# Reading the interface between a nanobody and DsrE

The target is the sulfurtransferase DsrE from Piscirickettsia, possibly a single domain of it. The site combines a strand edge, the loops near it and a neighbouring helix.

Target sequence: MKFAIFIQCSPFEHQGSLSAYHFSLAALSSGHDIQQVFFYQGGILHGLTNTTLPSDEINIIERWQQLASQYNIPLRLCITQAETYGITAPPPAFKLSGLAEFFAESSQADRLISFKASQS

Starting nanobody sequence: QVQLQESGGGLVQPGSSLRLSCAASGFTFSDSLHHWVRQAPGKGPEWVSIIDEGGGATNYATSVKGRFSISRDNPSKTLYLQMNSLRPEDSAVYYCAREGPEGITDYYGGYFAYRGQGTQVTVSS

This is the structural model for those sequences.
């Protein structure tokens, strides 16, 4: 199966992003493919270039970059929201891309799975 | 009790315009991203457009950009799609959809679970 991943949660709310990361690992280890990972709304903060996380926490931005490198997975940030957040030079593995392009390309995937921040 | 009800479809000639409406109830409309999606016979669903919660940010599928315009009126809880310069390939059932709840959503199962019954648009030469 081929999956497109849509992430709307920030790396500072890393339970949501970490869940997406673990889903992607499980899919890959089961012989499935990840078409791309697209970051939107709060997810755009994955494009930050400095680490403000405590040293004893998982750096999910670094984990995504490692996964993308290992499996040749495109990581994409919504270009209009990157502009809103002032993100002009994201980490090298992330590329700026359009939301419309994401939805058009995801139609070639078997499933589109979104990860949105939890509310209680 | 979330409800989305599309209207405004019909049979028109190529080059015509139509305006679709979507009446929303049962949720906080102003807190939700909304989409238009369409499905032609024999095809999978096609994403058409998105609008953010405040209406300030919009995006469109390449096939409709420049011809279609999404808008919303939060006080009246109504989503719109203005369709200009219609083509035969625009013929489809059009659905308005809200994004799914918090957590994990399967696009084809969960994301479209919060949509109306659709309105038919037929563009016939």
């Amino acid at each position: 199966m081929k999956f497109a991943i849509f992430i709307q949660c920030s790396p500072f709310e890393h339970q949501g992003s970490l869940s997406a990361y673990h889903f992607s690992l499980a899919a890959l280890s089961s012989g499935h493919d990840i078409q791309q990972v697209f970051f939107y709304q709060g997810g755009i903060l994955h494009g930050l270039t400095n680490t403000t996380l405590p040293s004893d926490e998982i750096n999910i931005i670094e984990r995504w970059q490692q996964l993308a490198s290992q499996y040749n997975i495109p990581l994409r940030l919504c270009i209009t929201q990157a502009e809103t957040y002032g993100i002009t030079a994201p980490p090298p593995a992330f590329k700026l891309s359009g939301l419309a392009e994401f939805f058009a390309e995801s139609s070639q995937a078997d499933r589109l799975i979104s990860f949105k921040a939890s509310q209680s | 009790q979330v409800q989305l009800q599309e209207s405004g479809g019909g049979l028109v000639q190529p080059g015509s315009s139509l305006r679709l409406s979507c009446a929303a109830s049962g949720f906080t409309f102003s807190d939700s991203l909304h989409h238009w999606v369409r499905q032609a016979p024999g095809k999978g669903p096609e994403w058409v457009s998105i609008i953010d919660e405040g209406g300030g940010a919009t995006n469109y599928a390449t096939s409709v950009k420049g011809r279609f315009s999404i808008s919303r009126d939060n006080p009246s809880k109504t989503l719109y799609l203005q369709m200009n310069s219609l083509r035969p390939e625009d013929s489809a059932v059009y659905y308005c959809a809200r994004e799914g709840p918090e957590g994990i959503t399967d696009y084809y199962g969960g994301y479209f679970a919060y949509r109306g019954q659709g309105t038919q648009v037929t563009v016939s030469s």

Residues are numbered sequentially along each chain, not by an antibody scheme. All structures and binding effects here are computed, not measured.

In the starting design, the binder's CDR3 loop runs alongside target residues 112 to 116, pairing backbone to backbone. CDR1, CDR2 and the framework cover a hydrophobic patch formed by target Tyr40, Leu99, Ala100 and Phe103. Each trial mutates the best design so far, called the reference, and is compared with it.

## The CDR3 strand and the CDR2 flank

Problem 1. What is your best estimate: do Glu53Asn and Thr105Leu together strengthen, weaken or preserve binding to the target?

Solution. They weaken it, by this prediction. In the reference, binder Glu53 hydrogen-bonds to target Gln41, and binder Thr105 pairs its backbone with target Ser114. The variant cannot be placed reliably, so its contacts are unknown. Asparagine has a shorter reach than glutamate, and leucine favors strands less than threonine, so either could be responsible.

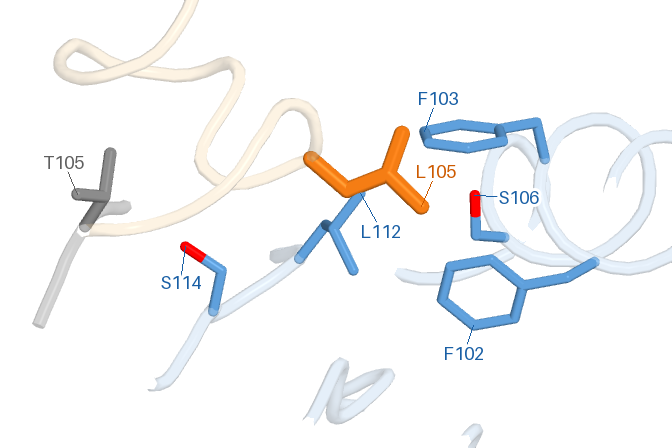
Thr105Leu is overlaid on the reference pose near target Leu112 and Ser114, with the old side chain gray, the new one orange and target residues blue. Throughout, dashed lines are the polar contacts of just the one model drawn; the text follows the consensus of the predictions, so the two can differ.

Problem 2. With Asn59Met and Gly103Asp, is binding tightened or loosened?

Solution. Loosened, by the look of the model. Binder Asn59 rests against target Leu99 in the reference, while binder Gly103 shares a backbone hydrogen bond with target Lys116. No dependable pose emerges for the variant. Replacing glycine may crowd the paired backbones, though the methionine could also contribute.

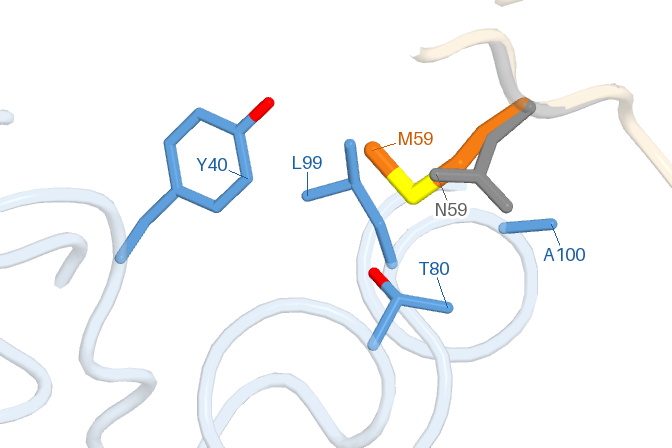
Asn59Met is overlaid on the reference pose near target Tyr40, Leu99 and Ala100.

Problem 3. Does Thr105Asn alone strengthen binding?

Solution. No, predicted binding gets weaker. Binder Thr105 bonds to the backbone of target Ser114, whereas the asparagine variant has no clear placement. Asparagine offers the same backbone atoms, so the likely difference is that threonine, branched at its beta carbon, better supports the extended shape needed for pairing.

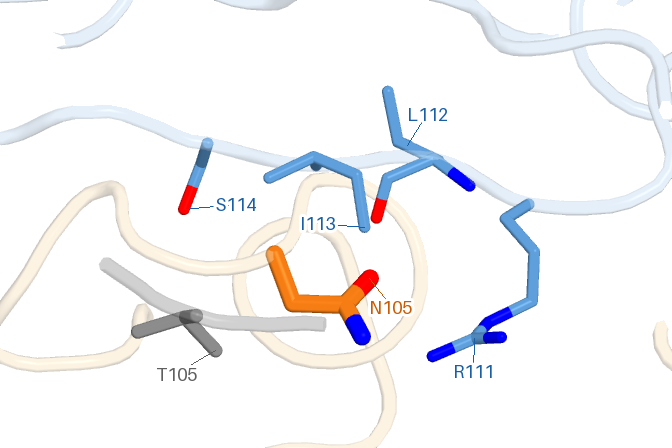
Thr105Asn is overlaid on the reference pose beside target Arg111 through Ser114.

Problem 4. Would you expect Gly103Tyr with Asp106Phe to strengthen, weaken or preserve binding?

Solution. The pair is predicted to weaken it. In the reference, binder Gly103 pairs with target Lys116, and binder Asp106 lies against target Ile113 and forms a salt bridge with target Arg111. The variant's pose is uncertain. Phenylalanine cannot make that salt bridge, and tyrosine adds considerable bulk, but their effects cannot be separated.

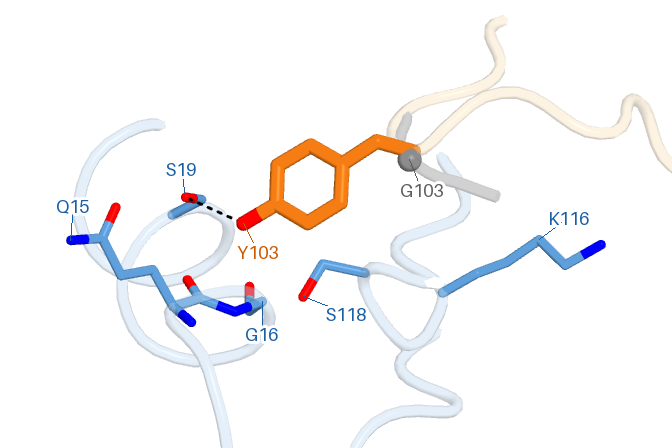
Gly103Tyr is shown with target Gln15, Ser19, Lys116 and Ser118.

## CDR1 and the length of CDR3

Problem 5. With Ser32Tyr, is binding tightened or loosened?

Solution. Tightened, according to the prediction. Binder Ser32, in CDR1, has no lasting contact with the target, while the longer tyrosine just grazes target Lys116. Its binder neighbour Asp31 also gains a backbone hydrogen bond to that lysine. With so little direct contact, the benefit may come from how the loop sits. Ser32Tyr is carried forward in the new reference.

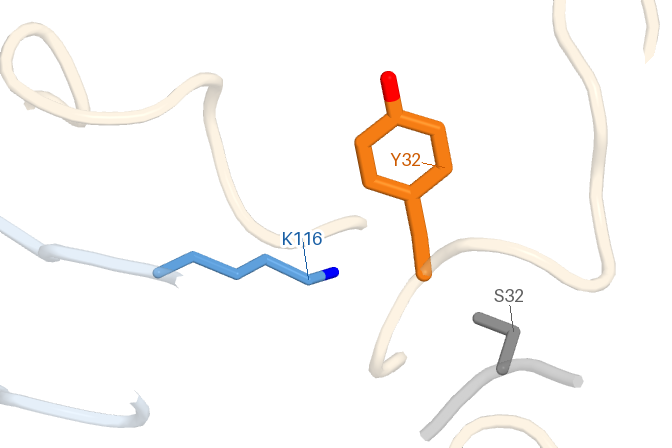
Ser32Tyr is shown with target Lys116.

Problem 6. Do Gly103Arg and Thr105Ile strengthen binding?

Solution. No, predicted binding gets much weaker. In this reference, binder Gly103 pairs with the backbone of target Ser114, and binder Thr105 brushes target Leu112 and Ile113. The variant finds no convincing pose. Isoleucine keeps the beta branch but loses the hydroxyl, while arginine brings bulk and charge to a position that had neither. Either might disturb the strand.

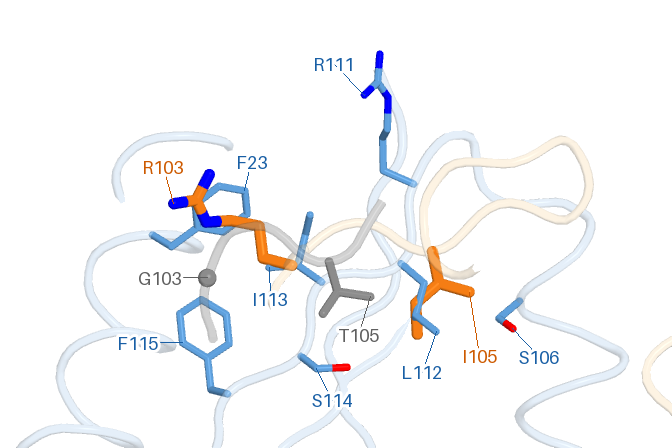
Gly103Arg and Thr105Ile are overlaid on the reference pose beside target Arg111 through Phe115.

Problem 7. What is your estimate for Gly55Ala with Tyr108His: stronger, weaker or unchanged binding?

Solution. Weaker, by this computed estimate. Binder position 55, in CDR2, makes no consistent contact as either residue. Binder Tyr108 lies against target Arg111, whereas histidine only skims target Asp110. Binder Thr105 and Tyr107 gain packing against target Leu112 and Ser106 respectively, apparently without making up the difference. Losing the tyrosine's contact is a plausible cause, though alanine could also strain CDR2.

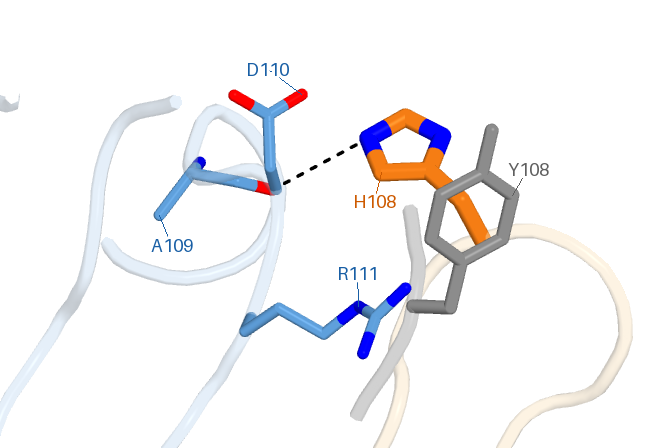
Tyr108His is shown with target Ala109, Asp110 and Arg111.

Problem 8. With Gly109Arg and Phe112Trp, is binding tightened or loosened?

Solution. Greatly loosened, by the look of the prediction. Binder Gly109 lightly touches target Ser107, Ala109 and Asp110, and binder Phe112 has no stable target contact. The variant cannot be positioned with confidence. Arginine may not fit where glycine sits, even with an aspartate nearby, or tryptophan may alter how CDR3 folds against the nanobody.

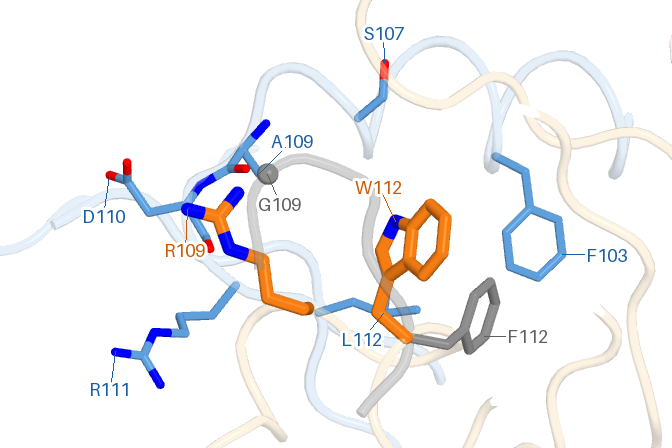
Gly109Arg and Phe112Trp are overlaid on the reference pose near target Phe103, Ser107, Ala109 and Asp110.

## The hydrophobic patch

Problem 9. Do Leu33Phe and Tyr111Asp strengthen binding?

Solution. Yes, they strengthen predicted binding greatly. Binder Leu33, in CDR1, contacts target Tyr40, while phenylalanine reaches target Phe6, Leu99 and Phe103 as well. Binder position 111 has no regular target contact before or after.

The pose also shifts. Binder Asp52 now meets target Leu99, and binder Glu53 both rests on and hydrogen-bonds to target Tyr40. In exchange, binder Asp31 loses its bond to target Lys116, and binder His35 and Trp47 leave target Phe103 and Ala100 respectively. A broad ring settling among aromatic and aliphatic side chains is an appealing explanation, but neither mutation is tested alone. Both join Ser32Tyr in the reference.

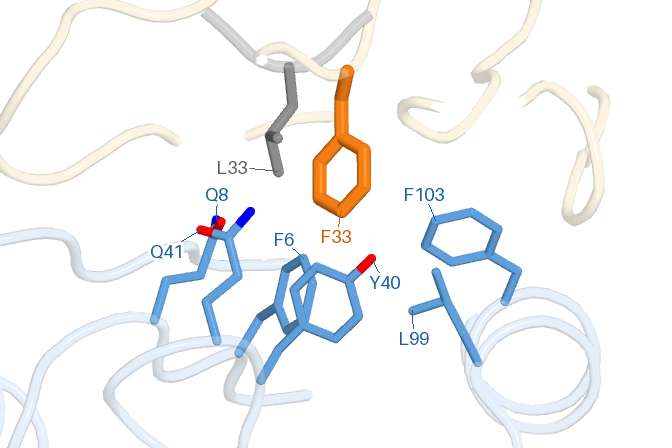
Leu33Phe is shown with target Phe6, Tyr40, Leu99 and Phe103.

Problem 10. Would you expect Ala57Trp to strengthen, weaken or preserve binding?

Solution. It weakens binding sharply, by this prediction. Binder Ala57, in CDR2, sits against target Leu99, Ala100 and Phe103. Tryptophan keeps the leucine and alanine contacts but loses the phenylalanine, and binder Phe33 and Asp52 both lose hold of target Leu99. This suggests that a methyl group already fills the space and that the large indole pushes neighbouring contacts apart.

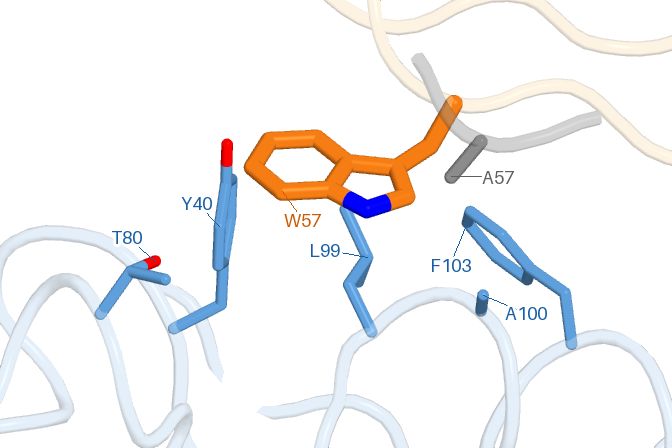
Ala57Trp is shown with target Tyr40, Leu99, Ala100 and Phe103.

## The strand edge and the surroundings of target Lys116

Problem 11. With Tyr107Arg and Tyr108Phe, is binding tightened or loosened?

Solution. Much loosened, in the model. Binder Tyr107 nestles against target Phe6, Leu112 and Ser114, hydrogen-bonds to target Gln8 and Ser114, and pairs with the backbone of target Leu112. Binder Tyr108 hydrogen-bonds to target Ser106 and contacts target Ser106, Arg111 and Leu112. The variant has no trustworthy pose. These partly polar, partly greasy surfaces seem suited to a ring bearing a hydroxyl, although each mutation's share of the loss is unknown.

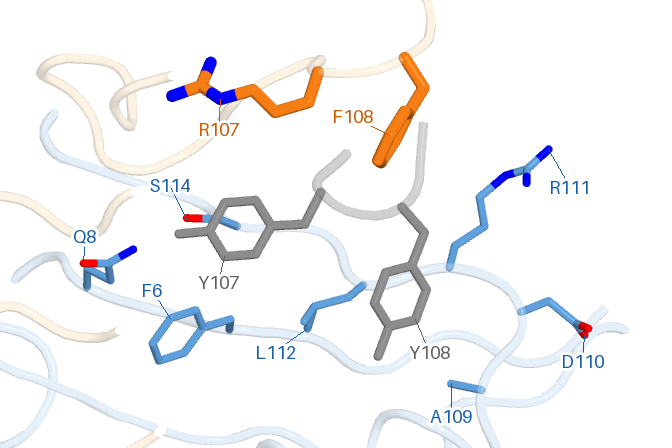
Tyr107Arg and Tyr108Phe are overlaid on the reference pose near target Phe6, Gln8, Arg111, Leu112 and Ser114.

Problem 12. Does Tyr32Val strengthen binding?

Solution. No, predicted binding stays about the same. Binder Tyr32 makes glancing contact with target Lys116, and valine makes none that persists. The contact therefore seems dispensable here, perhaps because the pose has shifted since tyrosine was introduced. The reference keeps Tyr32.

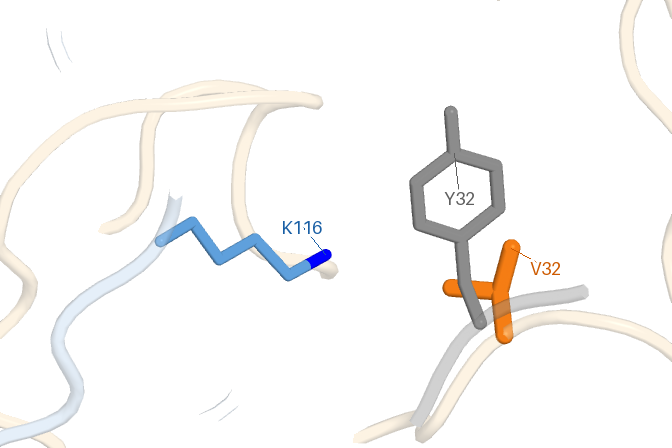
Tyr32Val is shown with target Lys116.

Problem 13. What is your best estimate: do Gly103Arg and Thr105Ser strengthen, weaken or preserve binding?

Solution. They weaken it severely, by this prediction. Binder Gly103 and Thr105 pair with the backbones of target Lys116 and Ser114 respectively, and the variant's placement is unresolved. Serine keeps threonine's hydroxyl without its branch, the reverse of isoleucine in trial 6. The shared arginine is a natural suspect, but both trials also remove a threonine that trial 3 suggests is sensitive.

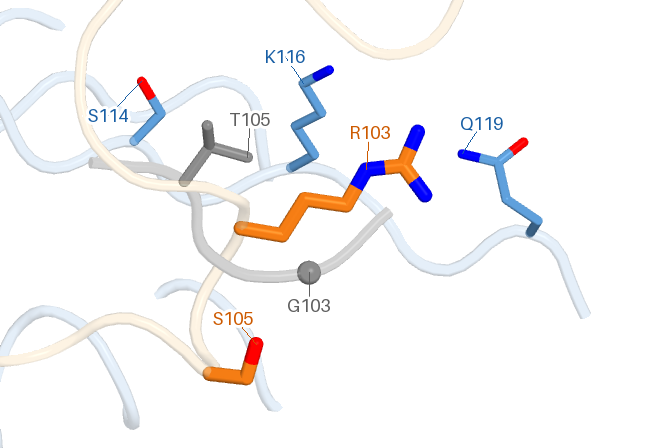
Gly103Arg and Thr105Ser are shown with target Ser114, Lys116 and Gln119.

Problem 14. With Gly100Ile, is binding tightened or loosened?

Solution. Loosened a great deal, as computed. Binder position 100, in CDR3, only grazes target Lys116 with either residue. Elsewhere, binder Lys65 gains a hydrogen bond to target Ser107, and binder Phe33 loses contact with target Leu99. These changes do not readily explain so large a loss. The bulky, branched side chain may distort the loop.

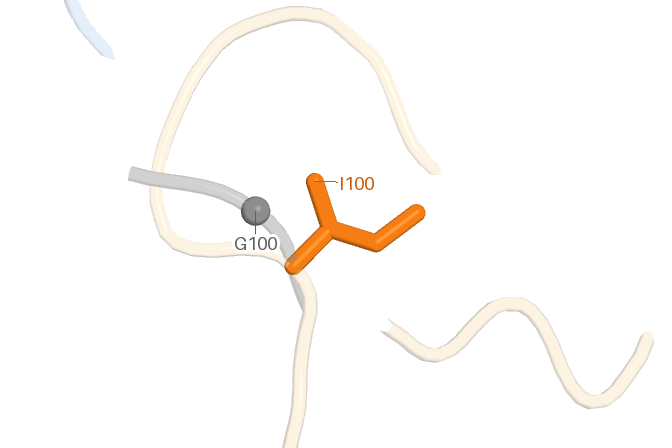
Gly100Ile is shown with no target residue close enough to be drawn.

Problem 15. Do Ile104Pro and Asp106Asn strengthen binding?

Solution. No, binding is predicted to get far weaker. Binder Ile104 rests on target Phe115, while binder Asp106 contacts target Ile113 and forms the salt bridge to target Arg111. No reliable pose is found for the variant. Proline lacks a backbone NH and tends to interrupt strands, and asparagine removes the negative charge, so both are plausible causes.

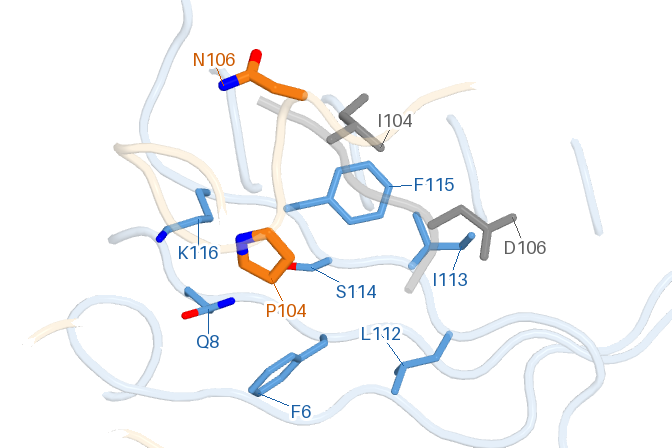
Ile104Pro and Asp106Asn are overlaid on the reference pose beside target Leu112 through Lys116.

Problem 16. Would you expect Gly100Asp with Glu102Ser to strengthen, weaken or preserve binding?

Solution. The pair roughly preserves it, by this prediction. Binder Asp100 makes a backbone hydrogen bond to target Lys116, which glycine only brushes, and binder Ser102 keeps glutamate's contacts with target Ser118 and Gln119. Binder Gly103 gains a backbone bond with target Ala117, binder Tyr107 loses its hydrogen bond to target Ser114, and binder Tyr108 trades packing against target Ser106 for target Asp110. Gains and losses appear to balance, and neither mutation is carried forward.

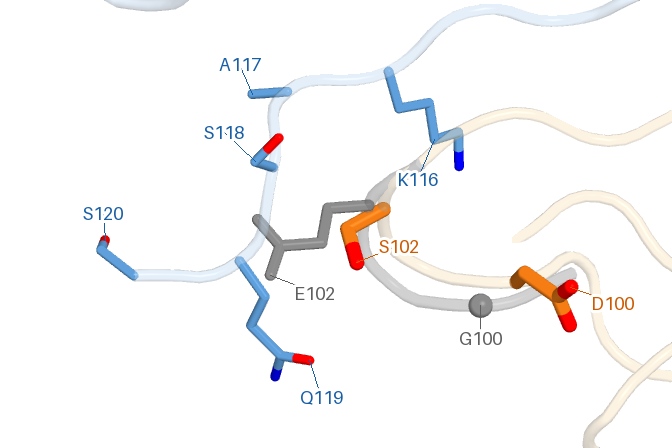
Gly100Asp and Glu102Ser are shown with target Lys116 through Ser120.

## The whole interface

The best design in the series is that of trial 9, carrying Ser32Tyr, Leu33Phe and Tyr111Asp. Its predicted binding is far better than that of the start, and its interface is modelled with confidence.

Final nanobody sequence: QVQLQESGGGLVQPGSSLRLSCAASGFTFSDYFHHWVRQAPGKGPEWVSIIDEGGGATNYATSVKGRFSISRDNPSKTLYLQMNSLRPEDSAVYYCAREGPEGITDYYGGDFAYRGQGTQVTVSS

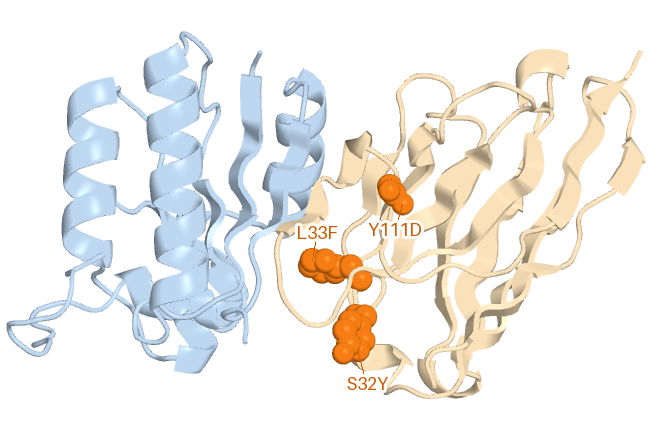
The final complex is shown with the target pale blue, the binder pale orange and the side chains that differ from the start as orange spheres.

Along the target's strand edge, the predictions favor a CDR3 that can pair backbone to backbone. In the binder, that means glycine at 103, a hydrophobic isoleucine at 104, threonine at 105 and an acidic residue at 106 facing target Arg111. Tyrosines at binder positions 107 and 108 add both packing and hydrogen bonds. Every trial that alters this stretch fares worse, although only Thr105 is mutated alone.

At the hydrophobic patch, the predictions favor phenylalanine at binder position 33, tested only alongside Asp111, and a small side chain at 57. Polar contacts border this packing: binder Glu53 reaches target Tyr40 and Gln41, binder Asn59 reaches target Ser107, and binder Glu99 forms a salt bridge with target Lys116.

The binder's periphery looks more forgiving, accepting Val32, or Asp100 together with Ser102. The predictions argue against tryptophan at 57, isoleucine at 100 and asparagine at 105. Less certainly, because the evidence comes from paired mutations, they also argue against replacing Gly103 or Gly109, putting proline in the strand, or removing the charge at 106.